We started from a 112-residue nanobody set against a family 2 glycosyl transferase from Enterobacterales, possibly just one domain of that enzyme. All the structures and binding outcomes here were computed, and none was measured.

The target: MFSVLMSLYIKENPNYLKCCLDSLVIQSLKPSEVVIVYDGDVGEKLSLVVDSFQDKLPLKIIKLKDNVGLGIALKIGLSHCSYNIVARMDTDDICKPERFEKQLGIMNKEPSLVMLGSGIIEFDEQNNQREKVLPCEKNKILEFSKLKNPFNHMTVVFRKNEILAVGGYQDHLFMEDYNLWLRLLAAGYELRNIKDILVDARVGTDMVKKRKGLRYIKSEYKLMKIKNELNITGFFEGVGIFIFRSLTRLLPTSLLEKLYNKDRTSINGIYK

The starting nanobody: EVQLVESGGGLVQAGGSLRLSCVASGITFKKGFMAWYRQPPGNERDWVATILGKFIFYADSVKGRFTVSRDNAKNTLYLQMNSLEPEDTATYYCWDNAARIWGQGTLVTVSS

Structure prediction before any mutation:
Amino acid sequence: MFSVLMSLYIKENPNYLKCCLDSLVIQSLKPSEVVIVYDGDVGEKLSLVVDSFQDKLPLKIIKLKDNVGLGIALKIGLSHCSYNIVARMDTDDICKPERFEKQLGIMNKEPSLVMLGSGIIEFDEQNNQREKVLPCEKNKILEFSKLKNPFNHMTVVFRKNEILAVGGYQDHLFMEDYNLWLRLLAAGYELRNIKDILVDARVGTDMVKKRKGLRYIKSEYKLMKIKNELNITGFFEGVGIFIFRSLTRLLPTSLLEKLYNKDRTSINGIYK
Amino acid sequence: EVQLVESGGGLVQAGGSLRLSCVASGITFKKGFMAWYRQPPGNERDWVATILGKFIFYADSVKGRFTVSRDNAKNTLYLQMNSLEPEDTATYYCWDNAARIWGQGTLVTVSS
């Protein structure tokens, strides 16, 4: 028994949403509940797509009056999940048919495991594909988390009670997931990735633009403070990482795309 | 051996205050993840508040009314509960995540 948690907002593509929901319908292990938070008015086109799945999926719609952002939307949505095991899903991504069977199988066999992530295939409108796999072992996840986001958010399956006990989702623009992962790691919870590719994730030029500018740097600063306050990094190490990450966010968009693409396959050289 | 013992519960009128204590033995209290939970009559345990290193988080239903503090010298976690409401009636439990143990609980009854 598990819930799927998604947040939907007005700028989502209706065709992408349909593909996302279709991928939930074909799962070998069906979700017991699909919680979709409408983060403000989502418009007629998107709501009609969701409504067309009413007889195919166990939908639970939570309508918010105003757009509150991903972190707060997921915080609210999580409180409406009926089951303690929750699978995260982005509304423009596609789950592999075996995703839930595989991830729930592991979670059910290992009661001490709080969160499980997986690898993804990133794909664009030209159908170019890139694999993204993250460290699987506890110690490597912790070390990786000092510099980079250690989980693919659209792949995680977690235990709601433990997420809530570290404060749940918080308002942290662009980094709502990374913020949460750092708190789970600091709490000493068992977190893991598997190498299996369980989600096809859409990417576009807009993703790179969102990871640029002073608003993003302000979020990086908050992230640095959290790492230090959680004793994940020391003060000087944290400042160094902040400076490094912030400088890369000021680069021209074309250079950021090159770095972003390289980061998806392997991170060597430049950082060493 | 790790043990947690809660105390300070009792009967109080709505609007009143109570201070709960959780005394720990057999653990290094200083940097651990500890939490307060409560179990209303006939219901499941609900998370109330967490202390995680320097961070303190509160459930929305208690934010602004409850305060968590820790005295490492006394190996004690506190929950100061102000502006109590009948809905706060529950058995309150202390949780230590590293040892994965609960205390025995202390009953708080808030009368209207």
């Amino acid at each position: 028994m598990f819930s799927v948690l998604m947040s939907l907002y007005i700028k989502e593509n209706p065709n992408y949403l349909k593909c996302c929901l279709d991928s939930l319908v074909i799962q070998s292990l069906k979700p017991s509940e699909v919680v979709i938070v409408y983060d403000g008015d989502v418009g007629e086109k998107l709501s009609l797509v969701v409504d067309s799945f009413q007889d195919k999926l166990p939908l639970k719609i939570i309508k918010l009056k105003d757009n509150v952002g991903l972190g707060i939307a997921l915080k609210i949505g999580l409180s409406h999940c009926s089951y303690n095991i929750v699978a995260r899903m982005d509304t423009d991504d596609i789950c592999k048919p075996e995703r839930f069977e595989k991830q729930l199988g592991i979670m059910n066999k290992e009661p001490s495991l709080v969160m499980l992530g997986s690898g993804i295939i990133e794909f664009d409108e030209q159908n170019n594909q890139r694999e993204k796999v993250l460290p699987c072992e506890k110690n490597k996840i912790l070390e990786f988390s000092k510099l980079k986001n250690p989980f693919n958010h659209m792949t995680v399956v977690f235990r709601k009670n433990e997420i809530l006990a570290v404060g749940g989702y918080q308002d942290h623009l662009f980094m709502e997931d990374y913020n949460l992962w750092l708190r789970l790691l600091a709490a000493g919870y068992e977190l893991r990735n598997i190498k299996d590719i369980l989600v096809d994730a859409r990417v576009g030029t807009d993703m790179v633009k969102k990871r640029k500018g002073l608003r993003y740097i302000k979020s990086e600063y908050k992230l640095m403070k959290i790492k230090n306050e959680l004793n994940i990094t020391g003060f000087f190490e944290g400042v160094g990482i902040f400076i490094f990450r912030s400088l890369t966010r000021l680069l021209p968009t074309s250079l950021l795309e090159k770095l972003y693409n390289k980061d998806r396959t392997s991170i060597n050289g430049i950082y060493k | 051996e790790v043990q947690l013992v809660e105390s300070g519960g009792g009967l109080v009128q709505a609007g009143g205050s109570l201070r709960l204590s959780c005394v720990a033995s057999g653990i290094t209290f200083k940097k651990g993840f500890m939490a307060w939970y409560r179990q209303p009559p006939g219901n499941e345990r609900d998370w109330v508040a967490t202390i995680l290193g320097k961070f303190i988080f509160y459930a929305d239903s208690v934010k602004g009314r409850f305060t968590v503090s820790r005295d490492n010298a006394k190996n004690t976690l506190y929950l100061q509960m102000n502006s109590l409401e009948p809905e706060d009636t529950a058995t309150y439990y202390c949780w230590d995540n590293a040892a994965r143990i609960w205390g025995q609980g202390t009953l708080v009854t808030v009368s209207s």

Numbering runs sequentially along each chain and follows no antibody scheme.

The nanobody sat on a largely nonpolar patch of the target's helices and neighbouring loops. From CDR1, its Phe33 lay over the target's Ala165, Val166, Ala187 and Tyr189. In CDR2, Thr50 hydrogen-bonded to the backbone of Ala165, while Leu52 covered Arg183, Ala186, Ala187 and Leu230. Phe55 met Ile226, Glu229 and Leu230, and Phe57 met Val166, Gly167 and Arg183.

From CDR3, Asn97 hydrogen-bonded to the target's Ala187 backbone and touched Tyr189. In the framework, Trp47 rested against Leu164 and Ala165, and Asp60 formed a salt bridge with Lys75.

Each variant was built on, and compared with, the best design so far, which we'll call the reference. All mutations were in the nanobody.

## Variant 1: L52E and F57D

Together, L52E and F57D in CDR2 greatly reduced predicted binding. Both positions lost their original partners, and the nanobody adopted another pose, with Glu52 against the target's Asn84 and Asp57 just grazing Met1. The nearby Arg183 might seem to invite acids, but burying two charges on a mostly nonpolar surface was probably too costly.

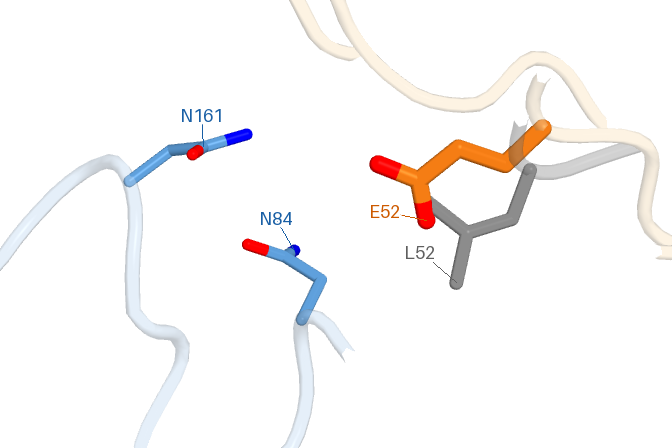
L52E near the target's Asn84 and Asn161, with the old binder laid onto the new pose, the old side chain gray, the new one orange and target residues blue. The close-ups each come from a single predicted structure, whose polar contacts are dashed; the description keeps to bonds found in a majority of the models.

## Variant 2: G53V

G53V, also in CDR2, greatly improved predicted binding. Glycine had made no lasting contact, whereas valine reached the target's Leu230. Leu52 also picked up Val166, though Thr50, Phe55 and Asn97 each gave up a packing contact. The likely benefit was extra hydrophobic burial, perhaps with a less flexible loop. This variant became the reference.

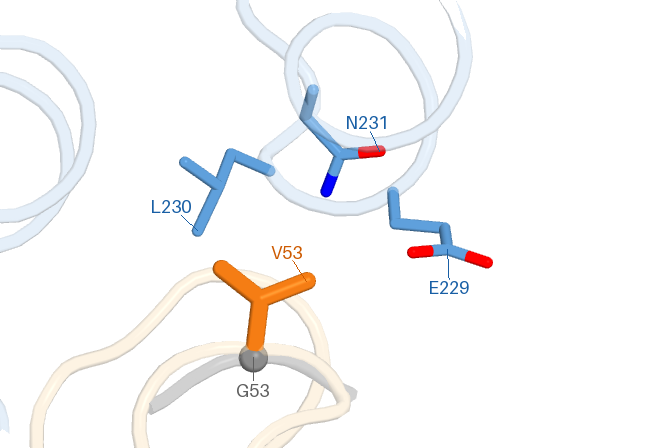
G53V with the target's Glu229, Leu230 and Asn231.

## Variant 3: L52F and R100K

Predicted binding was sharply reduced by L52F in CDR2 with R100K in CDR3. Phe52 kept most of leucine's partners but lost the target's Val166, and Val53 came away from Leu230. Neither residue at position 100 touched the target consistently. The larger ring may have disturbed the loop's fit, though the two mutations were not separated.

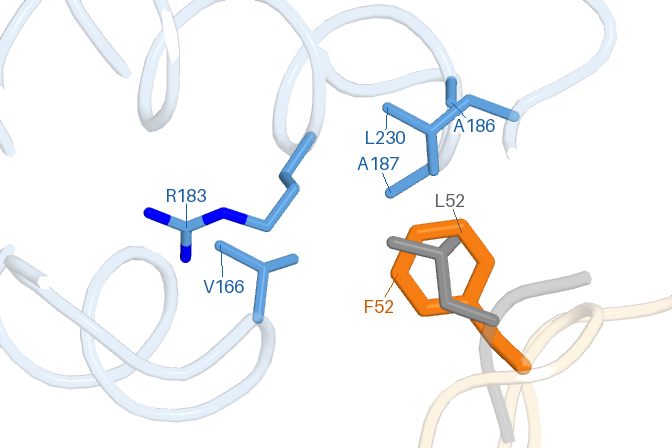
L52F with the target's Val166, Arg183, Ala186, Ala187 and Leu230.

## Variant 4: F33I and V53Q

Combining F33I in CDR1 with V53Q in CDR2 reduced predicted binding. Ile33 held the target's Ala187 but no longer reached Tyr189, and Leu52 lost Val166. Gln53 stayed against Leu230 and added a hydrogen bond to Asn231, which apparently was not enough to compensate. Either mutation could have been responsible.

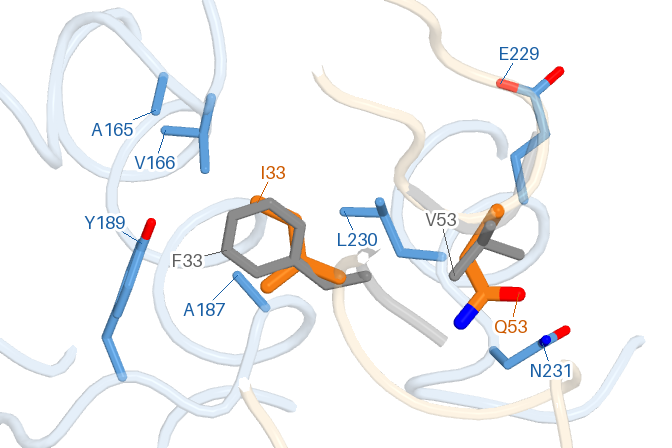
F33I and V53Q with target residues including Ala187, Tyr189, Leu230 and Asn231.

## Variant 5: L52I and F57L

With L52I and F57L in CDR2, predicted binding was reduced. Ile52 lost the target's Arg183 and Ala187, Leu57 traded Val166 and Gly167 for Gln170, and the framework's Trp47 left Leu164 and Ala165. Both replacements were hydrophobic, which suggests that shape mattered as well.

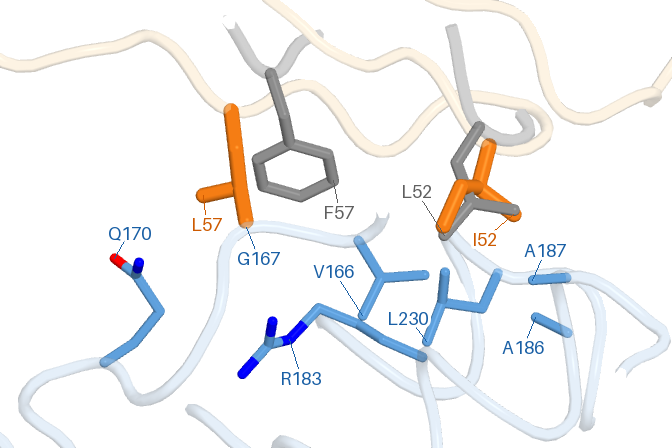
L52I and F57L with target residues including Val166, Gln170, Arg183 and Ala187.

## Variant 6: F33P

On its own, F33P in CDR1 reduced predicted binding. Proline touched the target's Ala187 but fell short of Tyr189, and Leu52 again lost Val166. Its small ring probably left the patch underfilled, and it may also have strained the backbone.

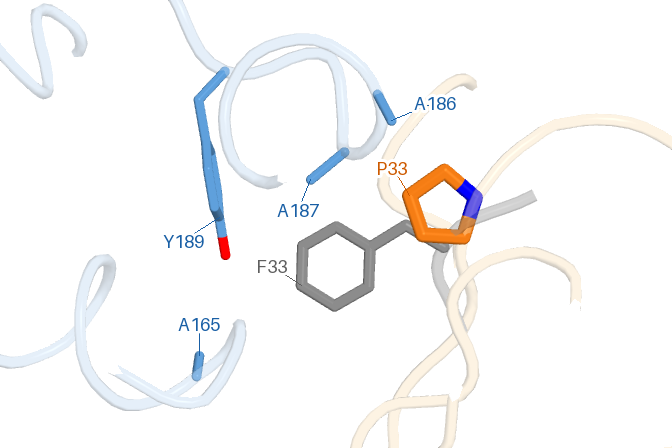
F33P with the target's Ala165, Ala186, Ala187 and Tyr189.

## Variant 7: K30T and N97V

K30T in CDR1 and N97V in CDR3 left predicted binding reduced. Lys30 had only brushed the target's Asn231, and threonine found no regular partner. Valine's side chain could not reproduce Asn97's hydrogen bond to Ala187; instead, Val97 met Ala165 and bonded to Tyr189 through its backbone.

The pose shifted, bringing new framework hydrogen bonds but separating Phe33 from the target's Tyr189 and Leu52 from Ala186. That rearrangement may have cost more than it gained.

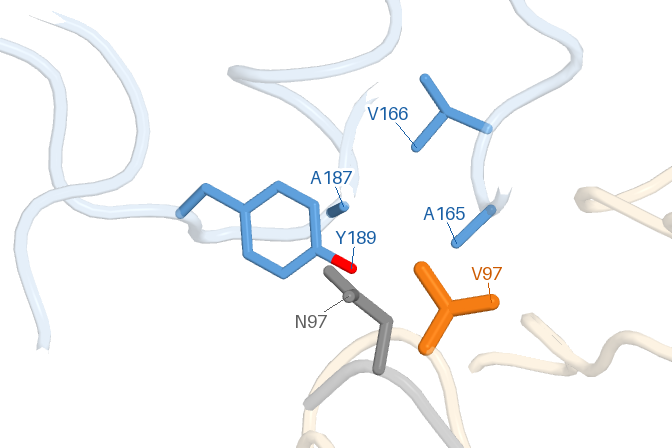
N97V with the target's Ala165, Val166, Ala187 and Tyr189, the old binder laid onto the new pose.

## Variant 8: F33Y

Predicted binding was essentially unchanged by F33Y in CDR1. Tyrosine preserved the contacts with the target's Ala187 and Tyr189 and added a hydrogen bond to the latter. A new bond often just replaces one to water, which may explain the lack of benefit. The reference kept phenylalanine.

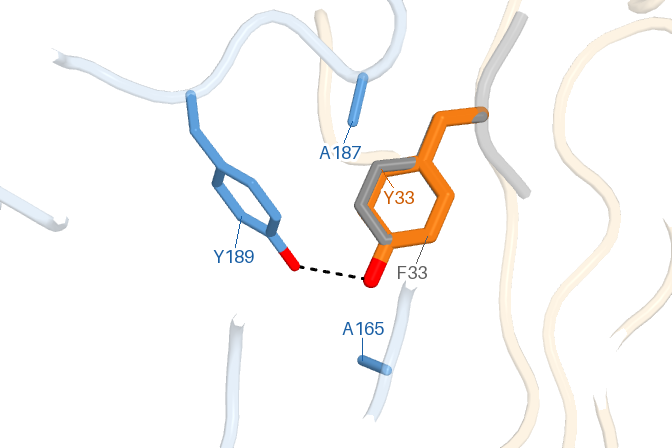
F33Y with the target's Ala165, Ala187 and Tyr189.

## Variant 9: F33L and L52F

Pairing F33L in CDR1 with L52F in CDR2 left predicted binding about unchanged, and neither was kept. Leu33 still reached the target's Ala187 and Tyr189, and this time Phe52 retained all of leucine's partners, including Val166. Val53 lost Leu230 and Phe55 lost Glu229, while the framework's Tyr37 gained a hydrogen bond to Glu162. Perhaps the smaller residue at 33 made room for the ring at 52.

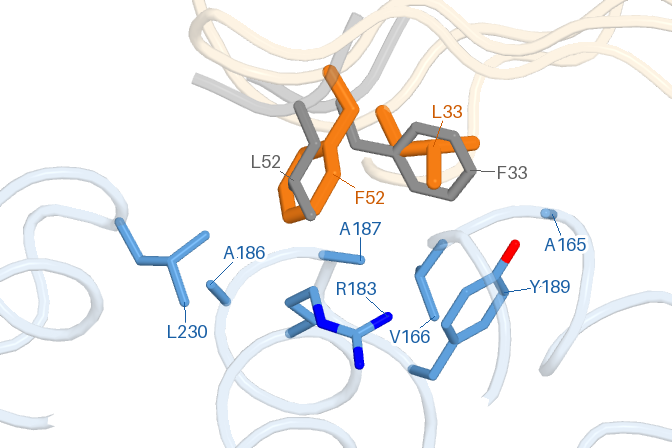
F33L and L52F with target residues including Val166, Arg183, Ala187 and Tyr189.

## Variant 10: F33Y and L52F

When L52F was paired with F33Y, predicted binding was greatly reduced. Tyr33 again bonded to the target's Tyr189, but Phe52 lost Val166 and Arg183. Because F33Y alone had been neutral, this pointed to Phe52 fitting poorly when position 33 was also aromatic. Val53 left Leu230 in all three Phe52 variants, including the neutral one, so that loss alone could not explain the outcomes.

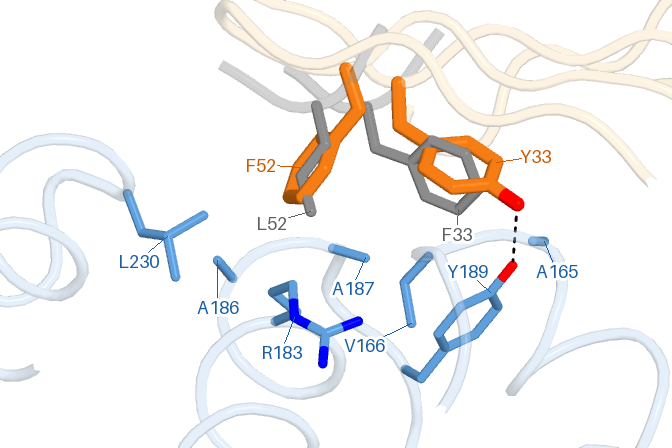
F33Y and L52F with target residues including Val166, Arg183, Tyr189 and Leu230.

## Variant 11: L52V and F57L

A large reduction in predicted binding followed L52V with F57L in CDR2. Val52 retained only the target's Ala186 and Leu230. Leu57 lost Val166 and gained Gln170, and Trp47 again left Leu164 and Ala165. Variant 5, differing only in having isoleucine at 52, had suffered less, suggesting that valine was too short to span this site.

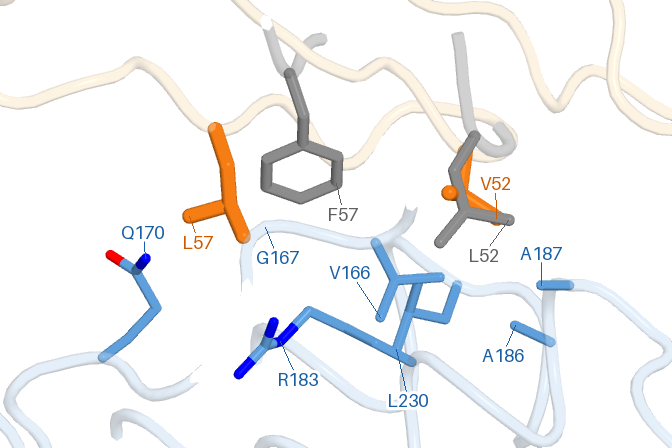
L52V and F57L with target residues including Val166, Gln170, Ala186 and Leu230.

## Variant 12: F55L and N97Q

F55L in CDR2 together with N97Q in CDR3 improved predicted binding. Leu55 kept the target's Glu229 and Leu230 and added Arg183, whose long side chain offers nonpolar surface. Gln97 gave up asparagine's hydrogen bond to Ala187 and lay against Tyr189. Better packing plausibly outweighed the lost bond, but neither mutation can be credited alone. Both joined G53V in the new reference.

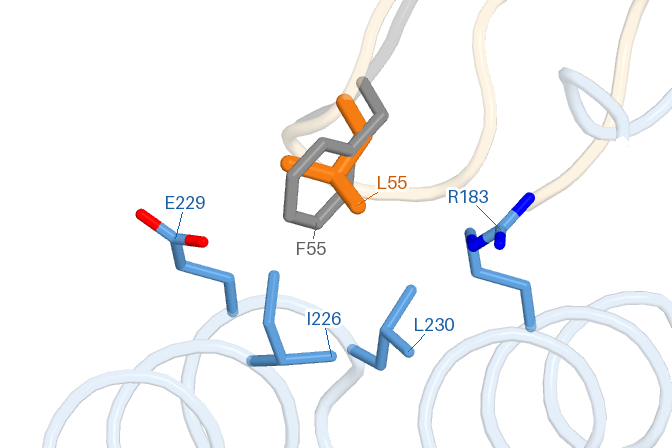
F55L with the target's Arg183, Ile226, Glu229 and Leu230.

## Variant 13: F57H

The single CDR2 mutation F57H reduced predicted binding. Histidine stayed on the target's Val166 and Gly167 and made hydrogen bonds to the Val166 backbone and Gln170, but lost Arg183. Those bonds seemingly could not replace a nonpolar ring lying along the arginine.

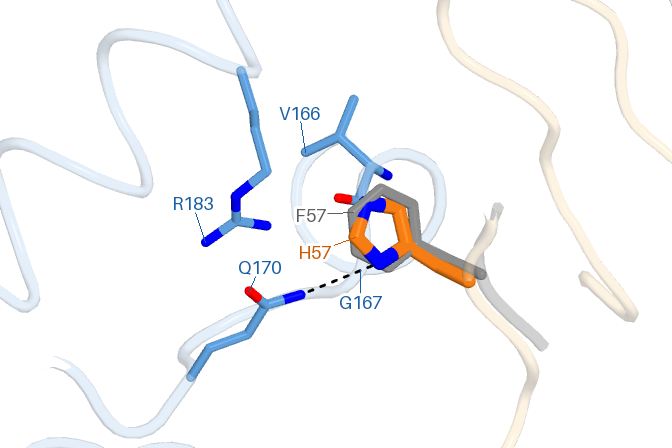
F57H with the target's Val166, Gly167, Gln170 and Arg183.

## Variant 14: F33L

Tried alone, F33L in CDR1 left predicted binding practically unchanged. In this reference, Phe33 touched the target's Val166, Ala187 and Tyr189, and leucine kept the last two. A hydrophobic side chain with enough reach therefore appeared sufficient, even without a ring. The reference stayed as it was.

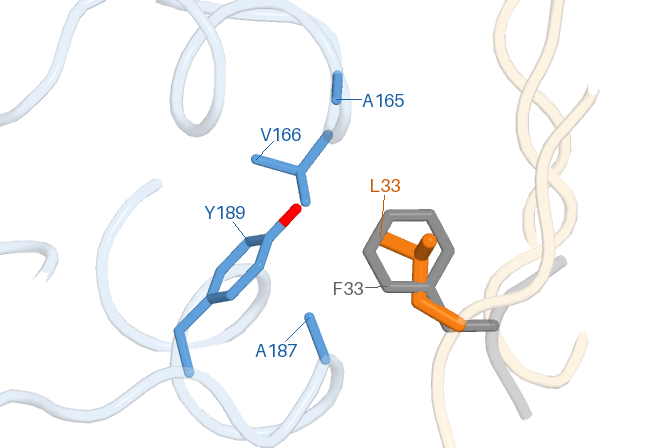
F33L with the target's Ala165, Val166, Ala187 and Tyr189.

## Variant 15: T50N

T50N in CDR2 greatly reduced predicted binding. Asparagine hydrogen-bonded to the target's Ala165 backbone just as threonine had, so the contacts did not explain the drop. Threonine's compact, branched shape may have suited the local structure better.

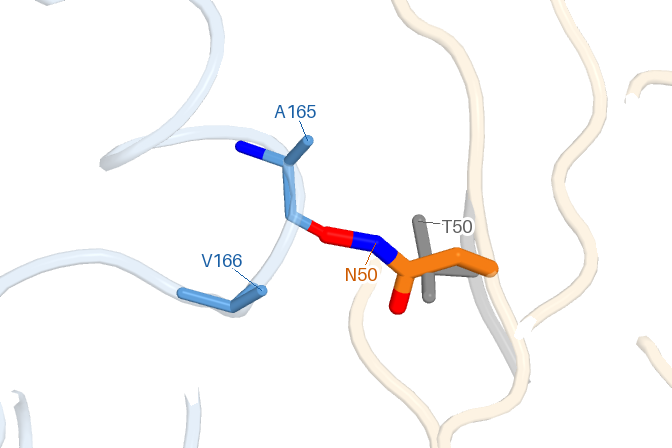
T50N with the target's Ala165 and Val166.

## Variant 16: F33D

Predicted binding was reduced with F33D in CDR1. Aspartate lost the target's Val166 and Tyr189 and only skimmed Ala186 and Ala187, while Leu55 slipped off Arg183. A short, charged side chain was probably a poor match for this nonpolar surface.

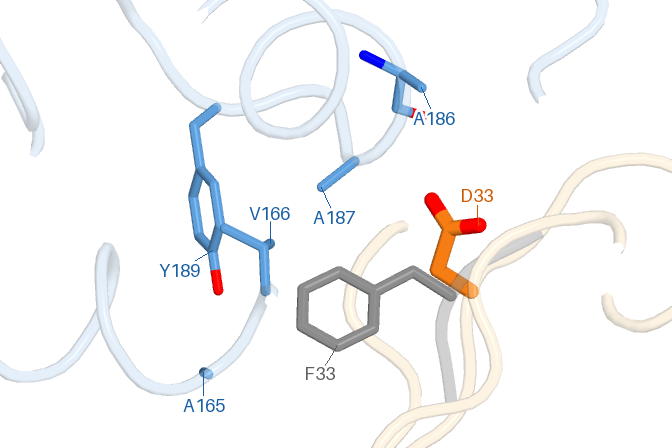
F33D with the target's Ala165, Val166, Ala186, Ala187 and Tyr189.

## Variant 17: K54R

After K54R in CDR2, predicted binding was more or less unchanged. Arg54 preserved lysine's contact with the target's Glu229 and added hydrogen bonds to the backbones of Asn228 and Glu229, and to Asn231. At the rim of the site, competition with water may have made these worth little. The mutation was not carried forward.

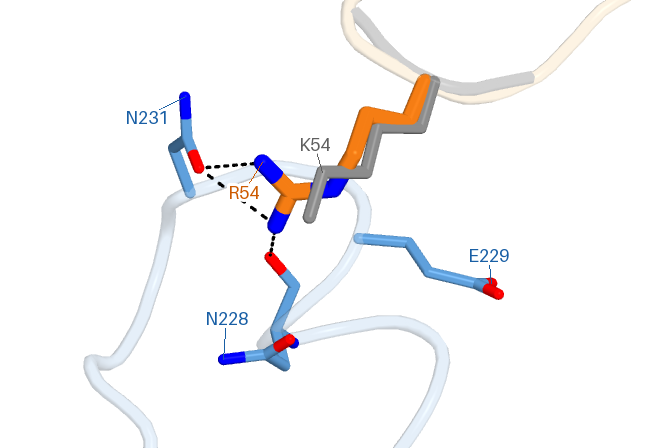
K54R with the target's Asn228, Glu229 and Asn231.

## The final design and its site

The best design was variant 12, carrying G53V, F55L and N97Q. Its predicted binding was greatly improved over the start, and its interface was modelled with confidence, although the framework's Lys63 sat close to the like-charged Lys75 of the target.

Its sequence: EVQLVESGGGLVQAGGSLRLSCVASGITFKKGFMAWYRQPPGNERDWVATILVKLIFYADSVKGRFTVSRDNAKNTLYLQMNSLEPEDTATYYCWDQAARIWGQGTLVTVSS

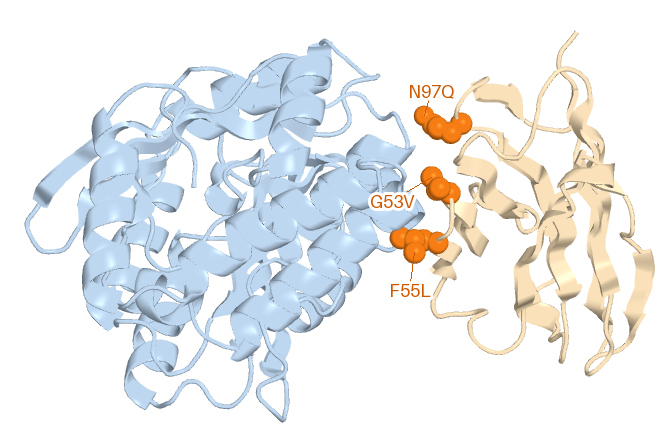
The whole final complex, with the target pale blue, the binder pale orange and side chains that differ from the start as orange spheres.

So what did this target want? The predictions favored well-fitted nonpolar side chains, mostly from CDR2. They favored leucine at binder position 52, spanning the target's Val166, Arg183, Ala186, Ala187 and Leu230, with valine at 53 against Leu230 and phenylalanine at 57 along Arg183. Leucine at 55 and glutamine at 97 were favored as a pair.

Position 33 accepted phenylalanine, tyrosine or leucine, each able to reach both Ala187 and Tyr189 on the target. Threonine was preferred over asparagine at 50, and lysine or arginine served at 54. Trp47 stayed against Leu164 and Ala165, though it was never mutated.

The predictions argued against acids on the nonpolar patch, short side chains at 33 or 52, and aromatic rings at both of those positions together. Added hydrogen bonds never came with improved predicted binding, so the better bet here was to extend the hydrophobic packing without crowding it.